# Reading the interface of a minibinder against ribosomal protein bS20

A tyrosine near the end of the target chain is the only aromatic residue in a site made mostly of charged side chains and alanines. The target is the small ribosomal subunit protein bS20 from Lactobacillaceae, and the binder is a 94-residue minibinder that meets it with two helices. All structures and outcomes here are computed predictions, and none comes from an experiment.

Target sequence: MPVIESAIQRVRLTKKQHDRNEPQASAYRTAVKRFEKAAAAGEDNLAELYKIASSAIDRAHSKGLIKKNKASREKSRLAKYVK

Starting binder: PPPLTPEEREKERIILRAIRIHRRIVRIVRRIGNAIIDEAVRVVEEAERHGGEEHREAAERLYLAVVDITAFISRRILRISFRILIRIVRAVLN

A model of the two together, with the target as the first chain:
Amino acid sequence: MPVIESAIQRVRLTKKQHDRNEPQASAYRTAVKRFEKAAAAGEDNLAELYKIASSAIDRAHSKGLIKKNKASREKSRLAKYVK
Amino acid sequence: PPPLTPEEREKERIILRAIRIHRRIVRIVRRIGNAIIDEAVRVVEEAERHGGEEHREAAERLYLAVVDITAFISRRILRISFRILIRIVRAVLN
Repeated sequence: MPVIESAIQRVRLTKKQHDRNEPQASAYRTAVKRFEKAAAAGEDNLAELYKIASSAIDRAHSKGLIKKNKASREKSRLAKYVK
Repeated sequence: PPPLTPEEREKERIILRAIRIHRRIVRIVRRIGNAIIDEAVRVVEEAERHGGEEHREAAERLYLAVVDITAFISRRILRISFRILIRIVRAVLN
């Protein structure tokens, strides 16, 4: 019965996301802002932080928090700092 | 190994001072960049709590511009500082 438990958990997660205001969306926004802060500071570890932020963006897309076009645009925007 | 001559000791002192100045510039640039981004984040968070849709969108666009400009300036300052350090080292060791 793992499909039923997964469906129940999905309903709970959806209701929790709907009931909460945007502040908690943002494990991906936190990772993205951490990257942006490091870029603004001129830090050398941007490739590593990009991998973390890119993974968080992909997870947010697969959870339905952001659309594919936004996920792609965000990753492309951050990539320009890594070179 | 033999001790450094007075000339070699003077060269070493000049290079170490240049390294210390460059490291100070790195710390200053990072401190300022972090502070700018911390303040920009605070502005966006305030707009998310209290603003209408237009206010929130404007704050986010401003935030992105601040990140872009700050990152460009920070990288350029640190590159220039490092190039100056290398020129000093080369001049001293030549």

Each trial makes one mutation in the incumbent, the best design so far, and is compared with it.

## Helix 1 along the target's lysines

Problem: The binder's Ile37 rests against target Lys37 and Ala40. What does I37A do?

Solution: The variant ranks worse, and the starting design remains the incumbent. No reliable bound arrangement is predicted, which suggests that this design, as it stands, depends on the packing of the isoleucine.

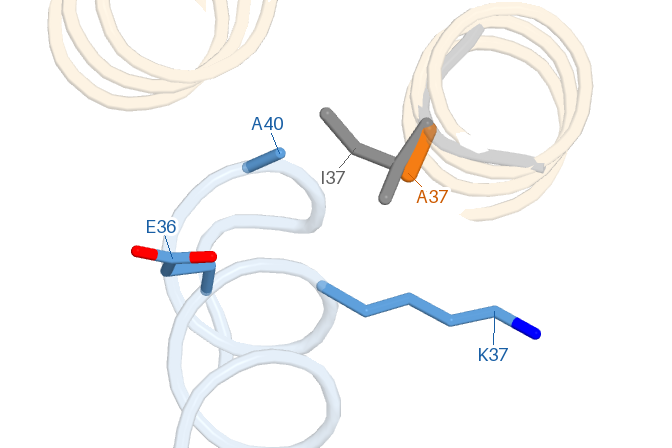
I37A is overlaid on the incumbent's pose near target Glu36, Lys37 and Ala40, with the old side chain gray, the new one orange and target residues blue. These views use one predicted model apiece and draw its polar contacts as dashes; the text counts only contacts that most of the models share.

Problem: One turn away, binder Asn34 lies against target Lys37. How does N34Y fare?

Solution: Predicted affinity is far higher, and N34Y is carried forward. Tyr34 keeps the contact with target Lys37, adds packing against Ala41 and forms a hydrogen bond to Glu43. The ring probably covers nonpolar surface that asparagine cannot, while placing its hydroxyl within reach of the target's loop.

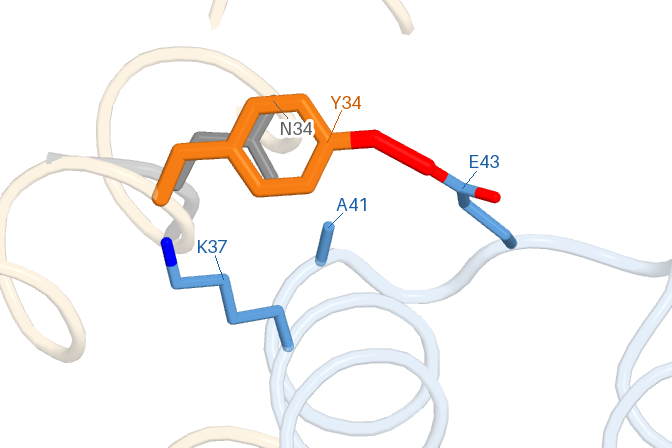
N34Y is shown with target Lys37, Ala41 and Glu43.

Problem: Binder Val41 only grazes target Lys33. What follows from V41D?

Solution: The ranking is about the same, so valine stays. Asp41 sits against target Lys33 and forms a salt bridge with it. The cost of drawing both charges partly out of water may cancel their attraction.

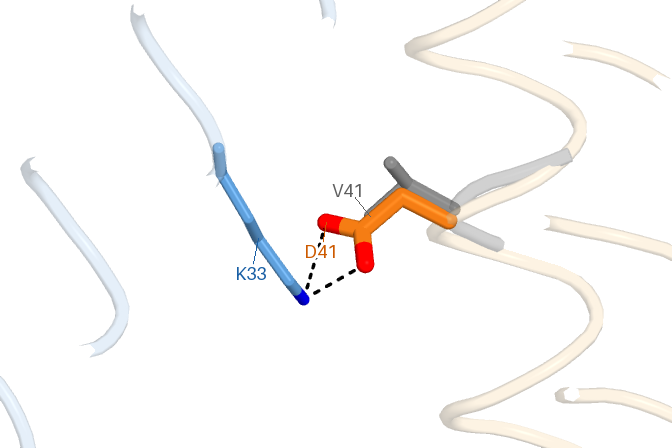
V41D appears beside target Lys33.

## The contact face of helix 2

Problem: Binder Leu64 leans on target Arg77. What is the effect of L64I?

Solution: Predicted affinity is essentially unchanged, and leucine is retained. Ile64 meets the same arginine, so either branching pattern seems able to supply this nonpolar contact.

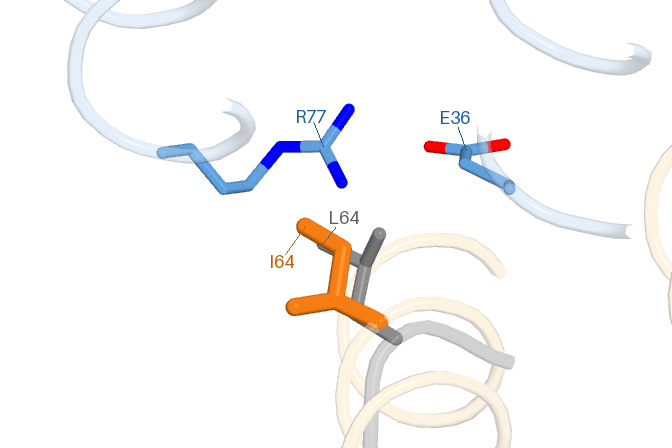
L64I is drawn with target Glu36 and Arg77.

Problem: Binder Ala71 touches target Ala39 and Tyr81. How does A71E compare?

Solution: It ranks far worse and is set aside. The variant has no dependable placement on the target. A likely reason is that glutamate brings both bulk and charge into a space suited to a methyl group.

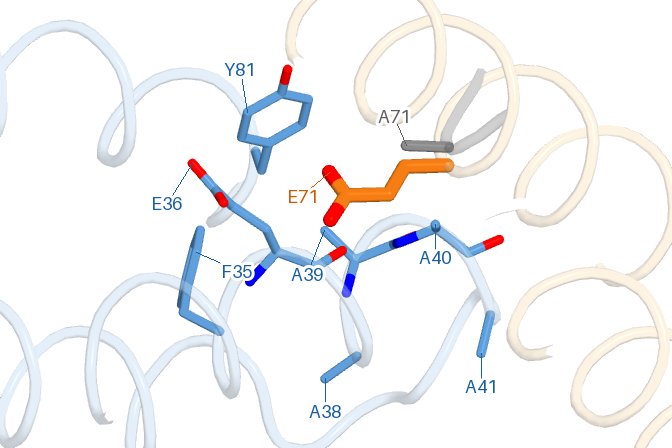
A71E is overlaid on the incumbent's pose near target Ala39, Ala40 and Tyr81.

Problem: Binder Tyr63 lies against target Glu36 and hydrogen-bonds to it. What happens with Y63A?

Solution: The mutation is expected to reduce affinity greatly, so tyrosine stays. The complex cannot be modelled with confidence. Alanine presumably fails to reach the glutamate, although removing ring and hydroxyl together leaves open which matters more.

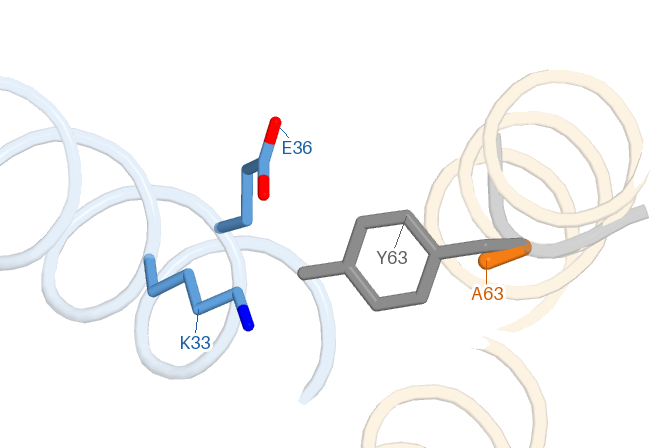
Y63A is superimposed on the incumbent's pose beside target Lys33 and Glu36.

Problem: Binder Arg75 donates a hydrogen bond to the backbone of target Tyr81. Where does R75G rank?

Solution: It ranks about level with the incumbent, which keeps its arginine. Gly75 makes no persistent contact with the target. The lost bond apparently contributes little, perhaps because holding a long, flexible side chain in place has its own cost.

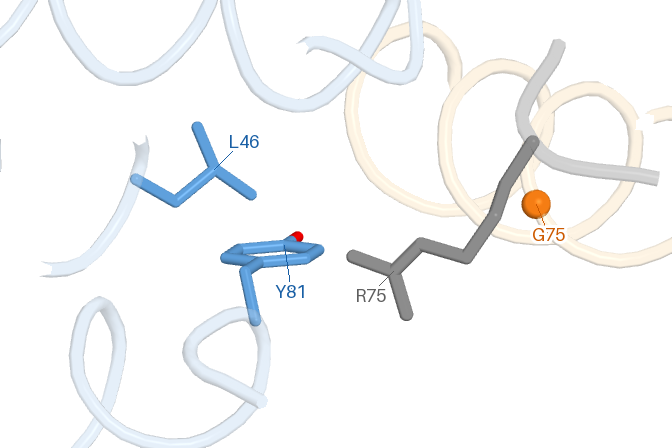
R75G is shown with target Leu46 and Tyr81.

## Around the target's alanines and adjoining loop

Problem: Leu78, on binder helix 2, covers Gly42 in the target's loop. What does L78E do?

Solution: Predicted affinity is far lower, and the mutation is dropped. No convincing bound structure emerges. Glycine leaves its backbone open to a nonpolar neighbour, and a carboxylate probably suits that surface poorly, especially with target Glu43 nearby.

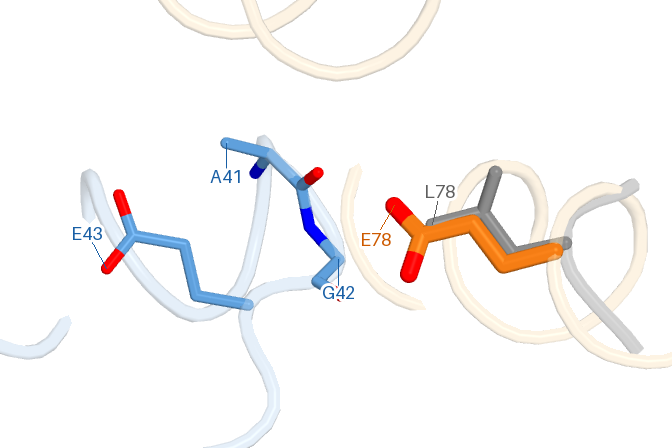
L78E is overlaid on the incumbent's pose near target Ala41, Gly42 and Glu43.

Problem: L78F puts an aromatic ring in place of the same leucine over target Gly42. How does it fare?

Solution: This variant also ranks far worse, and Leu78 remains. Its position on the target is uncertain. Since phenylalanine is nonpolar too, the site appears to select for size and shape as well as hydrophobicity.

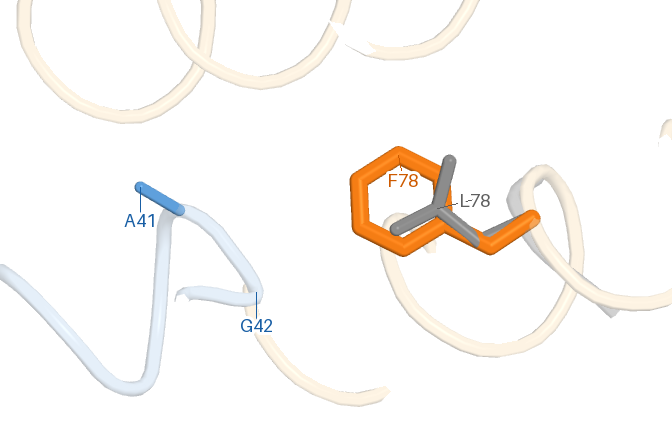
L78F appears with target Ala41 and Gly42.

Problem: Back on helix 1, binder Ile37 contacts target Lys37 and Ala40. What comes of I37Q?

Solution: A large drop in affinity is predicted, so the incumbent stands. The variant yields no trustworthy complex. Its longer, polar side chain may be hard to accommodate against an alanine and the hydrocarbon stem of a lysine.

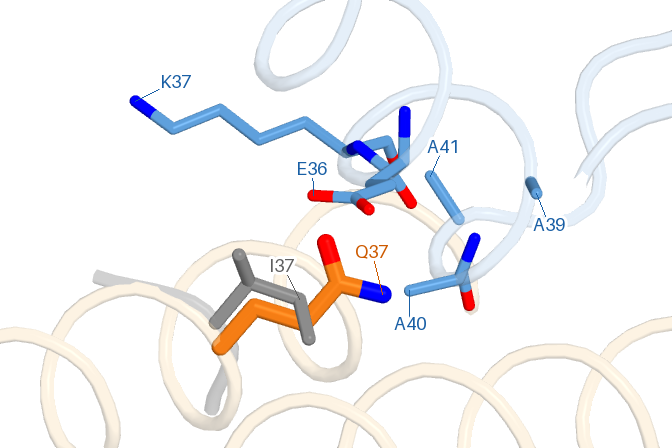
I37Q is laid over the incumbent's pose near target Lys37, Ala40 and Ala41.

Problem: Ser74, on binder helix 2, hydrogen-bonds to the backbone of target Ala40. What is the effect of S74E?

Solution: It ranks far worse, and serine is kept. No binding mode is predicted with confidence. Glutamate cannot donate a hydrogen bond to a backbone carbonyl as serine can, and it is probably too long for such a close approach.

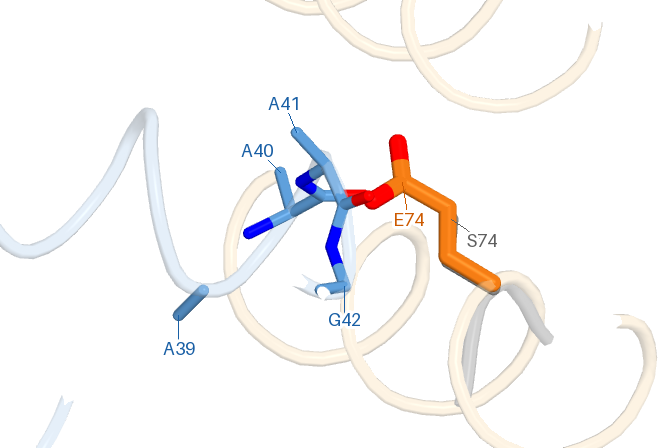
S74E is overlaid on the incumbent's pose beside target Ala39, Ala40, Ala41 and Gly42.

Problem: Arg30, on binder helix 1, lies along target Ala41 and Glu43. How does R30M compare?

Solution: The mutation is expected to reduce affinity sharply and is not adopted. The binder's placement becomes unreliable. Methionine offers a long side chain without a charge, which suggests that positive charge matters beside target Glu43 and Asp44.

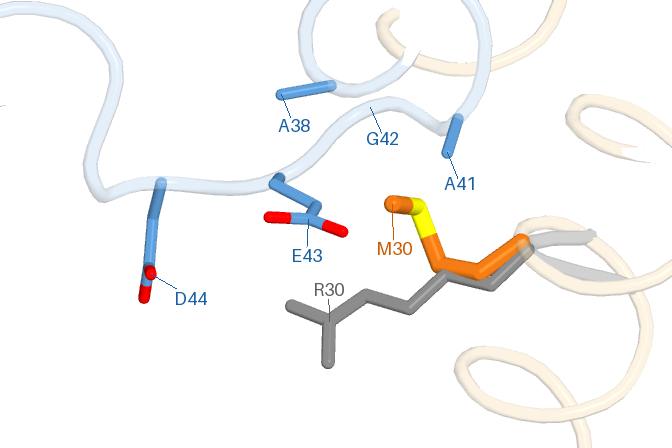
R30M is superimposed on the incumbent's pose near target Ala41, Glu43 and Asp44.

Problem: Gly33, on binder helix 1, brushes target Ala40 and Ala41. What happens with G33F?

Solution: Predicted affinity is much lower, and glycine stays. The prediction settles on no clear complex. The helix likely passes too close to the target's alanines to admit a ring, so a light contact need not mean spare room.

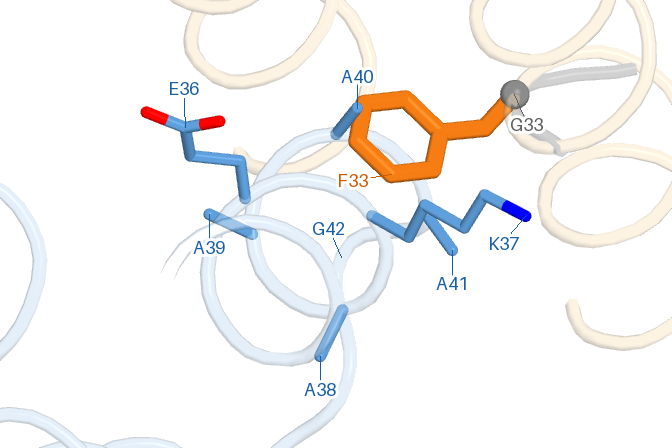
G33F is overlaid on the incumbent's pose near target Lys37, Ala40 and Ala41.

Problem: R30K places lysine where binder Arg30 meets target Ala41 and Glu43. Where does it rank?

Solution: The two designs rank about equally, and arginine is retained. Lys30 touches target Ala41 and forms a salt bridge with Glu43. Together with R30M, this points to positive charge as the useful feature here.

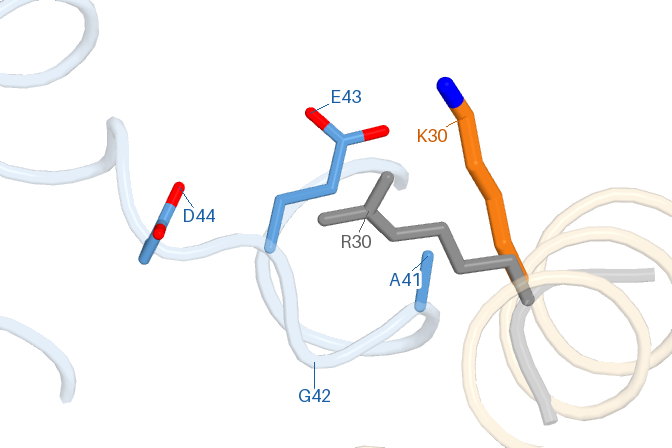
R30K is drawn with target Ala41, Gly42, Glu43 and Asp44.

Problem: In the incumbent, which carries Tyr34, Ile37 still rests against target Lys37 and Ala40. What does I37A do here?

Solution: It is expected to enhance affinity, and I37A joins N34Y in the incumbent. Ala37 touches only target Lys37, but binder Arg30 gains salt bridges to target Glu43 and Asp44, and binder Tyr34 gains contact with target Ala38.

The same mutation ranks worse in the starting design, and the two backgrounds differ only by N34Y. Plausibly, once the tyrosine supplies packing, a smaller side chain at position 37 lets helix 1 settle toward the loop. Glutamine would offer no such room.

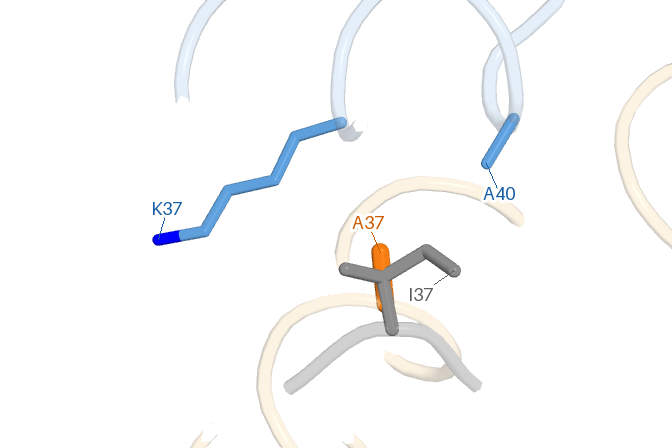
I37A is shown with target Lys37 and Ala40.

## Farther along helix 1

Problem: Binder Val43 has no lasting contact with the target. What follows from V43P?

Solution: The variant ranks better and becomes the incumbent. Pro43 makes no steady contact either, but salt bridges appear elsewhere: binder Glu45 and Glu48 pair with target Lys33, and binder Glu60 with target Arg29. Proline tends to bend or break helices, so it may reshape this region and bring the glutamates toward the target, though the contacts do not establish that mechanism.

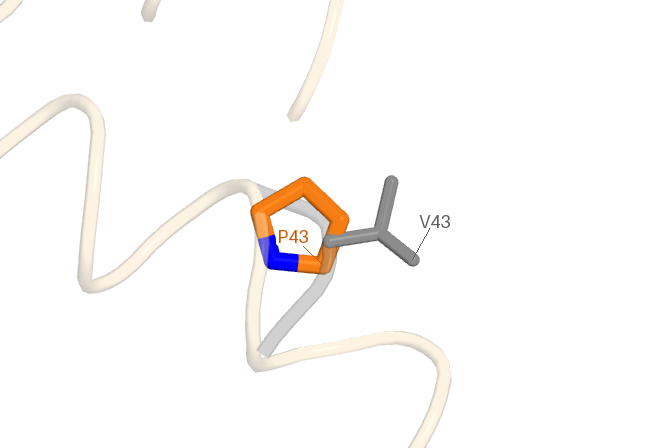
V43P is shown with no target residue close enough to be drawn.

## Helix 2 opposite target Ala40 and Glu36

Problem: Binder Thr70 sits against target Ala40. How does T70V fare?

Solution: Predicted affinity hardly moves, and threonine stays. Val70 keeps the contact with target Ala40, while the salt bridge from binder Glu60 to target Arg29 disappears. The shared branched shape seems to matter more than the hydroxyl, and that bridge may add little by itself.

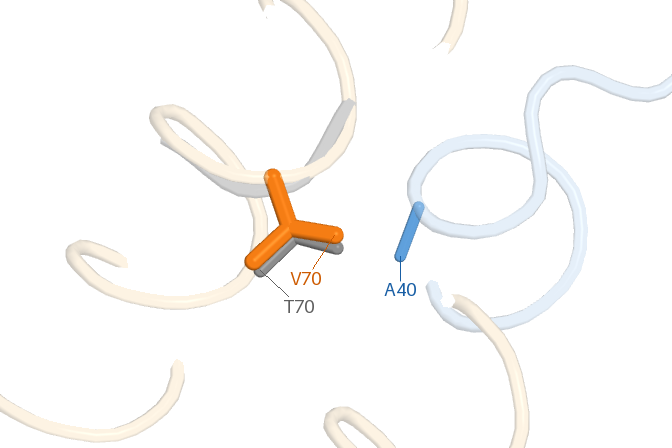
T70V appears beside target Ala40.

Problem: Binder Tyr63 still offers packing and a hydrogen bond to target Glu36. What is the effect of Y63D?

Solution: It ranks far worse, leaving the incumbent in place. No well-defined complex is predicted. Like alanine, aspartate lacks the tyrosine's reach and ring, and its negative charge may also repel the target's glutamate.

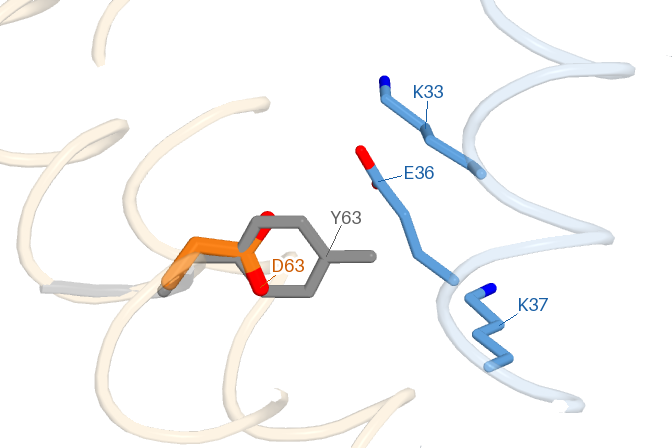
Y63D is overlaid on the incumbent's pose near target Lys33, Glu36 and Lys37.

## The whole interface

The best design overall carries N34Y, I37A and V43P. It ranks far better than the start, and its interface is predicted with confidence.

Final binder: PPPLTPEEREKERIILRAIRIHRRIVRIVRRIGYAIADEAVRPVEEAERHGGEEHREAAERLYLAVVDITAFISRRILRISFRILIRIVRAVLN

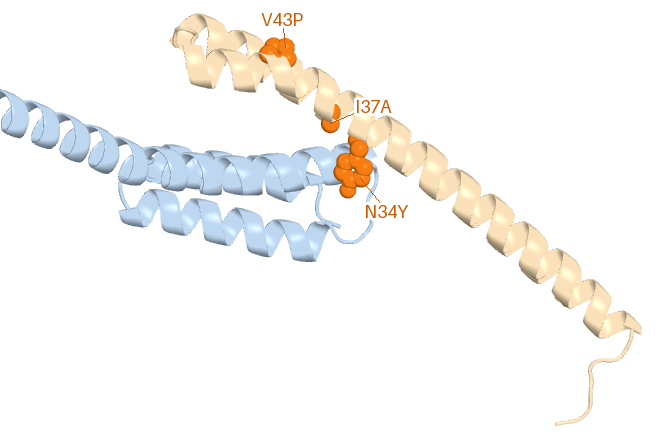
The final complex is shown with the target pale blue, the binder pale orange and the side chains changed by N34Y, I37A and V43P as orange spheres.

On binder helix 1, the predictions favor tyrosine at 34, spanning the target's surface from Lys37 to Glu43, and a positive side chain at 30 beside the acidic loop. They favor glycine at 33 and, when Tyr34 is present, alanine at 37. Proline at 43 seems to help indirectly, through binder glutamates that meet target Lys33 and Arg29.

On binder helix 2, they favor tyrosine at 63 against target Glu36, alanine at 71 against Ala39 and Tyr81, serine at 74 for the backbone of Ala40, and leucine at 78 over Gly42. Binder positions 41, 64, 70 and 75 tolerate the substitutions tried, without predicted gain.

The changes to avoid, by these predictions, are losing the charge at binder position 30 or the tyrosine at 63, and introducing phenylalanine at 33 or 78, glutamine at 37, or glutamate at 71, 74 or 78. The favored binder meets the target's alanines with compact, uncharged side chains, flanks them with tyrosines and keeps complementary charges around the rim.